Engineer: The target is a putative quinol monooxygenase from Hyphomicrobiales.

Target sequence: MIAMITRRGVPDFATLAVGAATQGRNGMTKGTRGAPPLSRGEMQNLYVQIAELEIDPVQLEDYKAAVEEQIATAVSEEAGVLVLYAVAERENPSHVRVFEIYRDTDAYRSHLESAHFKKYKAATAKMVKSLKLIQATPVVLGAKDLNGHDMERRLAD

Starting minibinder: NEEEKEEKKKEIKEELKKLLKLAFKFLKAQKEHGEKESEKILAYLMKEYIRLKKKLAELDEDNPELEHMLVVIEIIIEEIIKERKKKQ

Co-folded model of the target and the binder:
């Protein structure tokens, strides 16, 4: 199917602007001449993490509202928060994963100290059955830049 | 040395994982325990939180993953305390 070309239906990966990367020499197309979004040094400084959460199924909708508010606030207010994508397994929606990219460890620490992060964790503490943090090293980071106008139309659907 | 620091960090991480699991479990199941048992569990959580926070600080190095775990544990402990005050 053509779903890969029409990934507009997967908005969680659609809003990466700068930081979506041409993948070095082998990944660069001949027609592409722009500067890469991040230098090699900036890529090495990124703090990348996957959070795995098990959510109480009865409270899943309340959790979704809370994490939506927290992520929207973080992305809007913290220049050092580059990516926060929360997704749920289609066949087990209470199993949530958050893919996180921060400019550096200082940005990550600032996020942990923010009022919106603490509010989110306090509000969801009884909704979360378990939390696992997985530090990651980027292999490749790719995304298309989609404007918020397109996402609003799809979400309203 | 560097190797000793890495072993200590790994140990702290495992202890934090165990403490985090206990904190989540106790917060959800607090009413399933008697008052004496609940006091002991909360005291244990607070004592271990303080101990592990000090151990992490003694490494004198940047450990943001472990700091994240500490922040979450602290918030859960605060929520446990709030629920106990409501019972009074």
């Amino acid at each position: 199917m053509i779903a890969m070309i029409t990934r507009r239906g997967v908005p969680d990966f659609a809003t990466l602007a700068v930081g979506a990367a041409t993948q070095g020499r082998n990944g660069m197309t001949k027609g592409t001449r722009g500067a890469p979004p991040l230098s090699r040094g900036e890529m090495q400084n990124l703090y990348v993490q996957i959070a795995e959460l098990e959510i109480d199924p009865v409270q899943l909708e309340d959790y979704k509202a809370a994490v939506e508010e927290q992520i929207a606030t973080a992305v809007s207010e913290e220049a050092g928060v580059l990516v926060l994508y929360a997704v749920a397994e289609r066949e087990n929606p209470s199993h949530v994963r958050v893919f996180e990219i921060y400019r550096d460890t200082d940005a990550y620490r600032s996020h942990l100290e923010s009022a919106h992060f603490k509010k989110y964790k306090a509000a969801t503490a009884k909704m979360v059955k378990s939390l696992k943090l997985i530090q990651a090293t980027p292999v490749v980071l790719g995304a298309k830049d989609l404007n918020g106008h397109d996402m609003e139309r799809r979400l309203a659907d | 040395n560097e190797e000793e620091k890495e072993e200590k960090k790994k140990e702290i991480k495992e202890e934090l994982k165990k403490l985090l699991k206990l904190a989540f479990k106790f917060l959800k199941a607090q009413k399933e325990h008697g008052e004496k048992e609940s006091e002991k569990i909360l005291a244990y959580l607070m004592k271990e939180y303080i101990r592990l926070k000090k151990k992490l600080a003694e490494l004198d190095e940047d450990n943001p993953e472990l700091e994240h775990m500490l922040v979450v544990i602290e918030i859960i402990i605060e929520e446990i305390i709030k629920e106990r005050k409501k019972k009074q």

Analyst: All structures and effects on binding here come from computed predictions, not laboratory measurements.

Engineer: Is the predicted effect of E83Q on affinity positive, negative or null?

Analyst: Negative. Glu83, on the binder's third helix, forms a salt bridge with target Lys126. Glutamine still rests against that lysine but is neutral, so the lost charge pairing probably explains the decline.

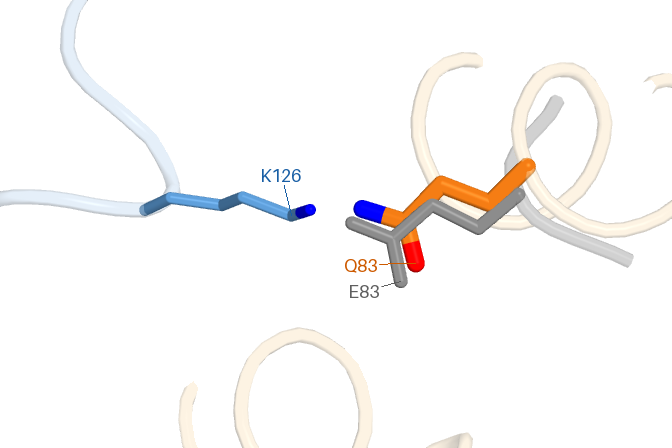
E83Q beside target Lys126, with the old side chain gray, the new one orange and target residues blue. Each close-up shows one of several predicted models, with close polar atoms joined by dashes; the text follows the consensus of the predictions, so the two can differ.

Engineer: Is E65D predicted to improve on the best design so far?

Analyst: No, it is roughly equal, so Glu65 stays. This third-helix residue lies against target Leu133 and Gln135, while the shorter aspartate reaches only Gln135. That loss appears tolerable.

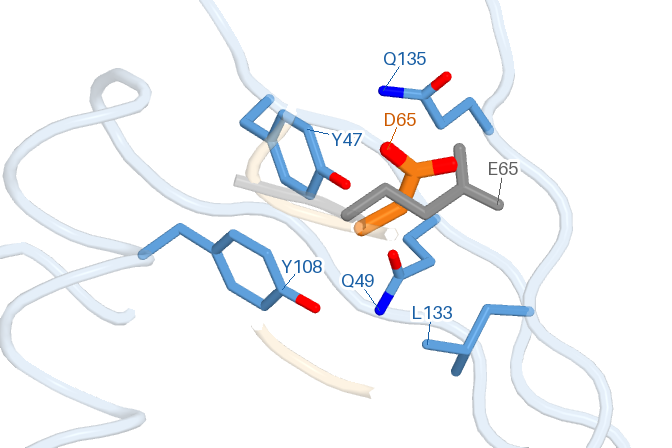
E65D with target Tyr47, Gln49, Tyr108, Leu133 and Gln135.

Engineer: Would dropping E79Y mean missing a better binder?

Analyst: No, predicted binding falls sharply. Binder Glu79 sits against Ala122 on a target helix. With tyrosine, no reliable bound arrangement emerges; the ring may be too bulky for so close an approach.

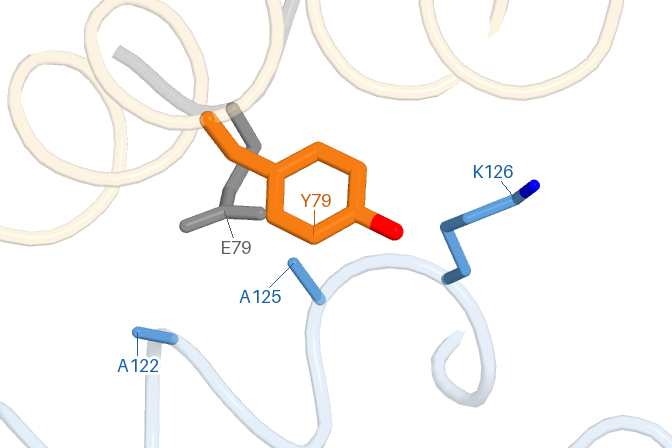
E79Y with target Ala122, Ala125 and Lys126.

Engineer: Does K28G push predicted affinity up or down?

Analyst: Down. Lys28, on the binder's first helix, forms a salt bridge with Asp56 in a target loop. Glycine makes no lasting contact and may also loosen the helix.

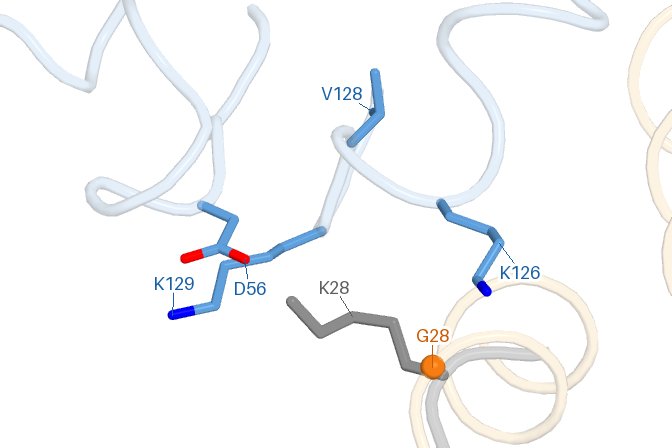
K28G with target Asp56, Lys126, Val128 and Lys129.

Engineer: What effect is I75W expected to have?

Analyst: A strongly negative one. Binder Ile75 nestles against target Lys118, Lys121 and Ala122, where the lysines' hydrocarbon stems can offer a greasy surface. The tryptophan design cannot be placed with confidence, perhaps because its double ring does not fit.

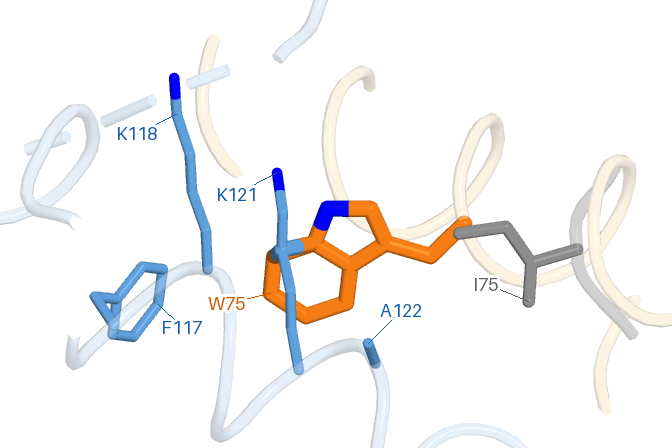
I75W with target Phe117, Lys118, Lys121 and Ala122.

Engineer: Is P64R a predicted improvement?

Analyst: No, a step backward. Pro64, early in the binder's third helix, touches target Tyr47, Thr105 and Tyr108. Arginine keeps those contacts, adding a hydrogen bond to Thr105's backbone and a salt bridge to target Asp106. But it brings positive charge near target Arg109, which loses its bridge to binder Asp62. Repulsion, or losing proline's rigidity, may outweigh the gains.

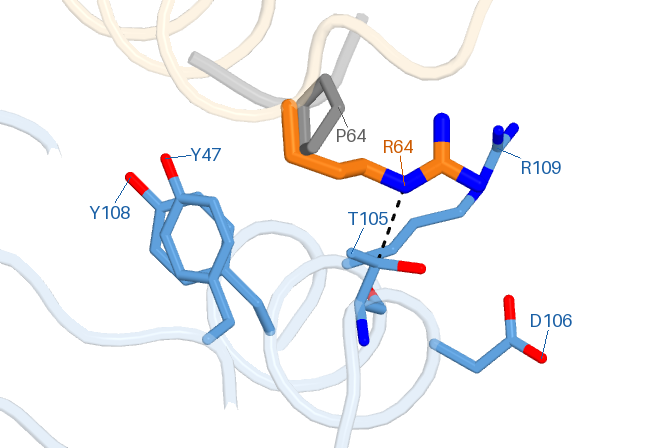
P64R with target Tyr47, Thr105, Asp106, Tyr108 and Arg109.

Engineer: Would I miss a better binder by discarding E79D?

Analyst: No, modelled binding is far weaker. Aspartate leaves target Ala122 and only grazes Lys126, while binder Glu65, Val72 and Ile75 each lose a contact. Together with the tyrosine result, this suggests the site needs glutamate's reach and slim shape, with charge alone insufficient.

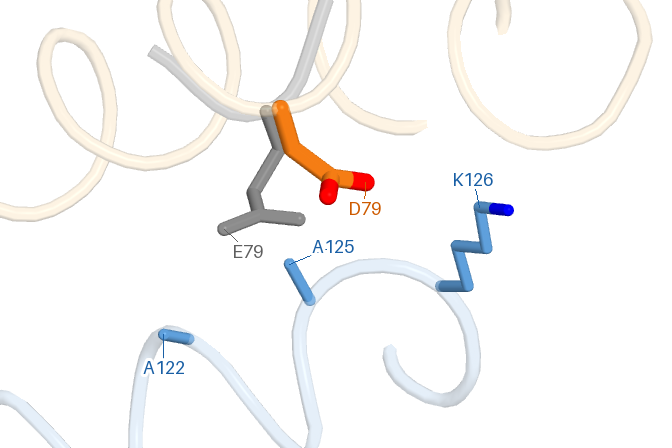
E79D with target Ala122, Ala125 and Lys126.

Engineer: Which way does L20N move predicted affinity?

Analyst: Steeply down. Leu20, on the binder's first helix, meets Leu131 on a target strand. Asparagine yields no dependable complex, plausibly because a polar amide is a poor partner for leucine.

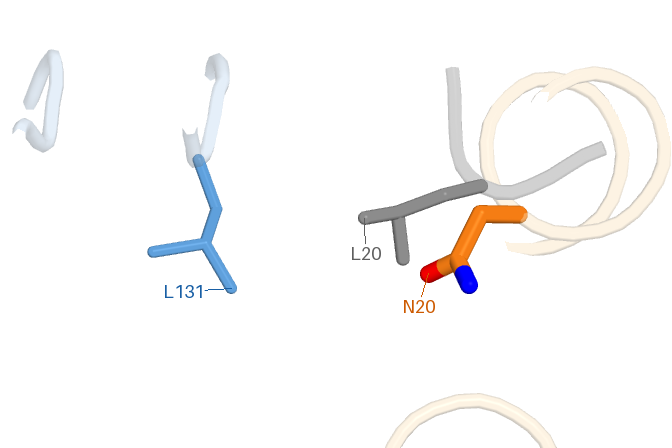
L20N with target Leu131.

Engineer: Is the computed effect of I75F positive, negative or null?

Analyst: Strongly negative. As with tryptophan, no convincing bound structure replaces isoleucine's fit against target Lys118, Lys121 and Ala122. Both rings are hydrophobic, so size or shape is the likely problem.

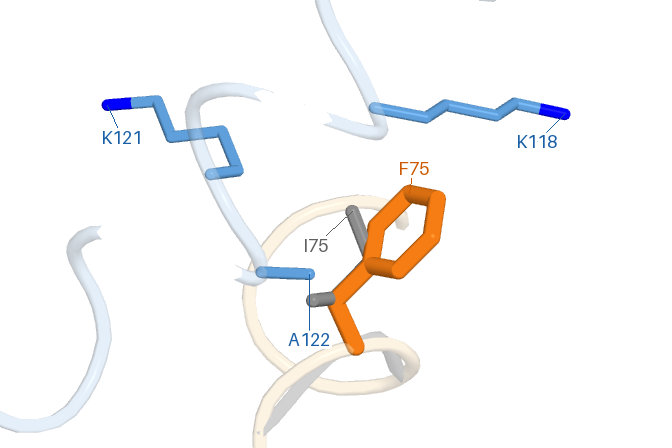
I75F laid onto the earlier design's pose, with target Lys118, Lys121 and Ala122.

Engineer: Is H68E predicted to beat the best design so far?

Analyst: Yes, and it carries forward. Binder His68 hydrogen-bonds to target Tyr108 and lies against that residue, Leu112, Phe117 and Leu133. Glutamate preserves all this and adds a hydrogen bond to target Gln49. That bond may explain the gain, despite binder Asp62 losing its bond to target Thr105 and binder Glu65 slipping off Leu133.

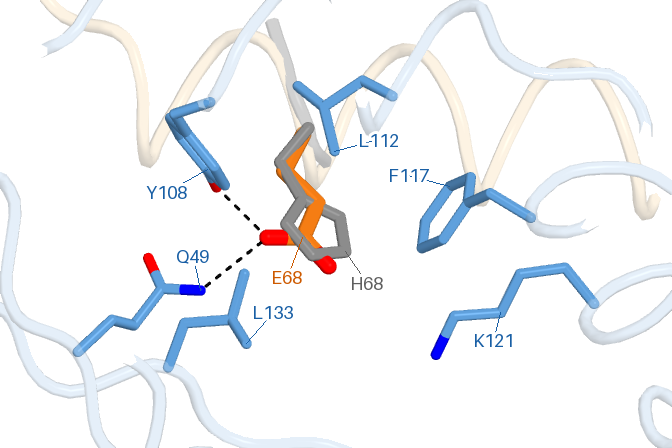
H68E with target Gln49, Tyr108, Leu112, Phe117, Lys121 and Leu133.

Engineer: Would setting D62T aside cost me a better binder?

Analyst: No, expected binding is about the same, so Asp62 stays. This binder loop residue forms a salt bridge with target Arg109, which threonine merely brushes. Binder Pro64 regains contact with target Thr105, possibly compensating.

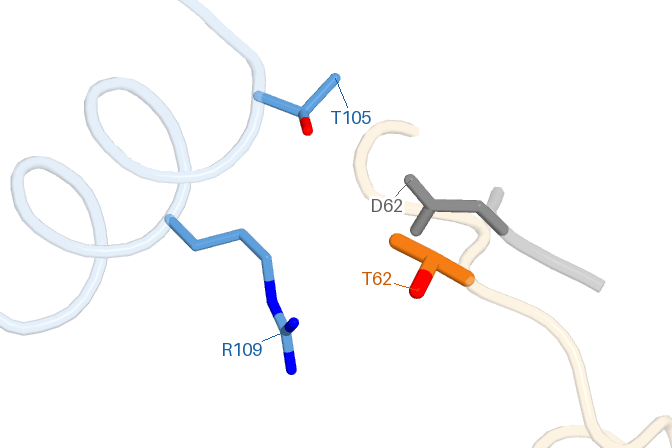
D62T with target Thr105 and Arg109.

Engineer: Does E67R raise or lower predicted affinity?

Analyst: Neither, it seems, so Glu67 remains. Arginine trades this third-helix residue's salt bridge with target Arg109 for contact with Leu112, and binder Pro64 again meets target Thr105. Either bridge to Arg109 appears individually dispensable.

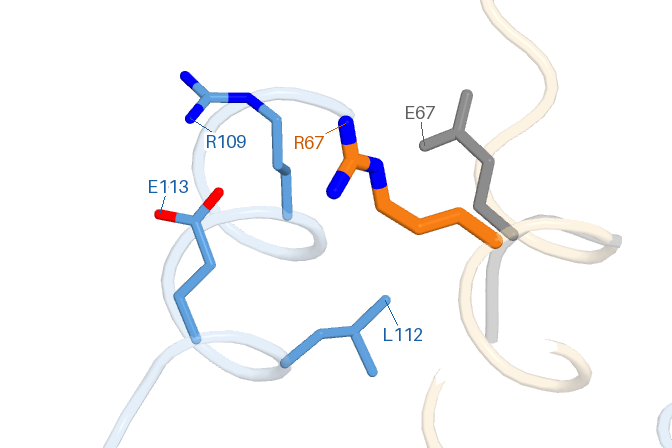
E67R with target Arg109, Leu112 and Glu113.

Engineer: What is the predicted effect of P64Q+E83R?

Analyst: Strongly negative. Binder Gln64 keeps proline's contacts with target Tyr47 and Tyr108 and adds Thr105, while binder Asp62 loses its salt bridge. Binder Arg83 replaces attraction to target Lys126 with like charges side by side. Both positions suffered from earlier substitutions, so I cannot apportion the damage.

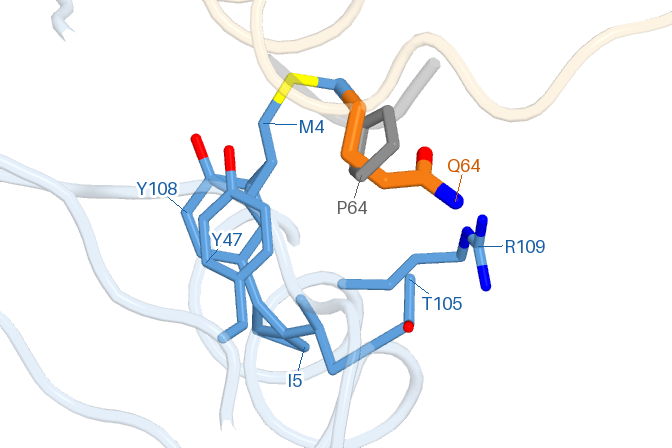
P64Q with target Met4, Ile5, Tyr47, Thr105, Tyr108 and Arg109.

Engineer: Is L27I expected to improve on the best design so far?

Analyst: Yes, so it joins H68E. On the binder's first helix, isoleucine touches target Ala125 and Lys126 just as leucine does. Elsewhere, binder Pro64 gains target Thr105 and binder Val72 loses target Leu131. These contacts do not clearly explain the improvement.

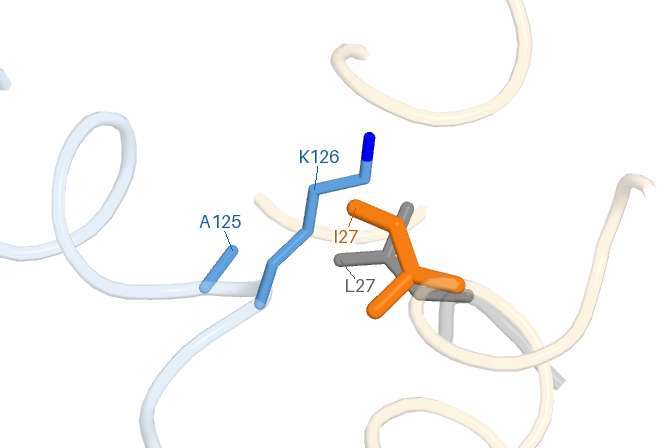
L27I with target Ala125 and Lys126.

Engineer: Would dropping K13Q+K17E mean missing a better binder?

Analyst: Yes, predicted binding improves, so both stay. On the binder's first helix, Lys13 skims target Leu133 and Gln135, whereas Gln13 skims only Leu133. Binder Lys17 has no stable partner, while Glu17 lightly touches target Lys132. Binder Lys28 and Glu83 lose some packing against target Lys126. Less positive charge may suit this lysine-rich surface, but neither mutation can be credited alone.

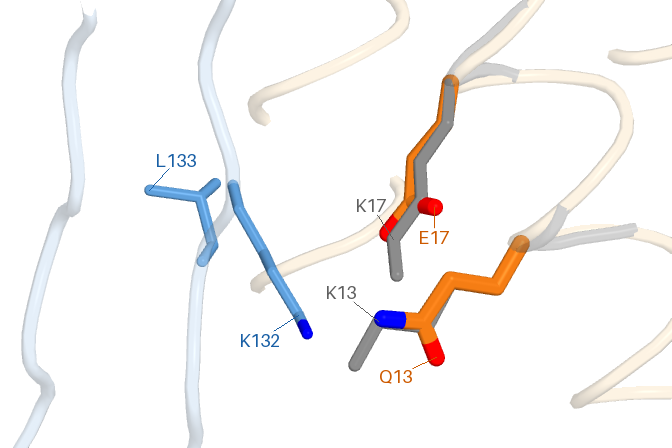
K13Q+K17E with target Lys132 and Leu133, the old binder laid onto the new pose.

Engineer: Which design comes out best overall?

Analyst: The one carrying K13Q+K17E+L27I+H68E, predicted to bind far better than the start, with a confidently modelled interface.

Final sequence: NEEEKEEKKKEIQEELEKLLKLAFKFIKAQKEHGEKESEKILAYLMKEYIRLKKKLAELDEDNPELEEMLVVIEIIIEEIIKERKKKQ

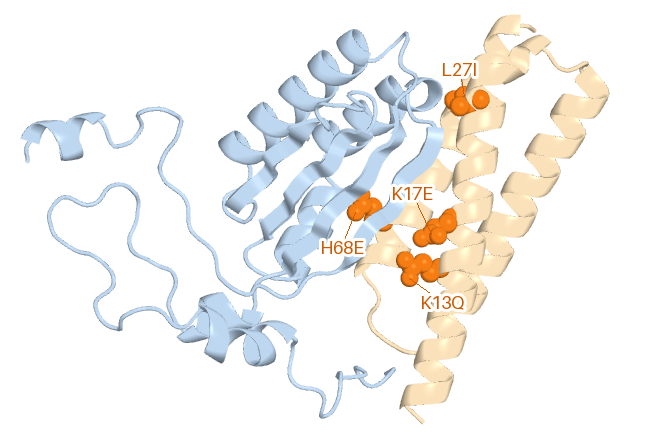
The final complex, with the target pale blue, the binder pale orange and side chains differing from the start as orange spheres.

Engineer: What does this target want from a binder?

Analyst: The predictions favor hydrophobic side chains on the binder's first helix: Leu20 against target Leu131, and Ile27 against Ala125 and Lys126. Binder Phe24 also covers this patch, though it was never varied. On the third helix, they favor Pro64 by the target's tyrosines, Glu68 bonding to target Gln49 and Tyr108, nonaromatic Ile75 beside the target's lysine stems, and Glu79 against target Ala122.

They also favor salt bridges from binder Lys28 to target Asp56 and binder Glu83 to target Lys126, along with the binder's Gln13 and Glu17 as a pair. Binder positions 62, 65 and 67 appear more forgiving. The changes to avoid are aromatic rings at 75, a shorter or bulkier residue at 79, a polar one at 20, replacing the proline at 64, and removing the charge at 28 or 83.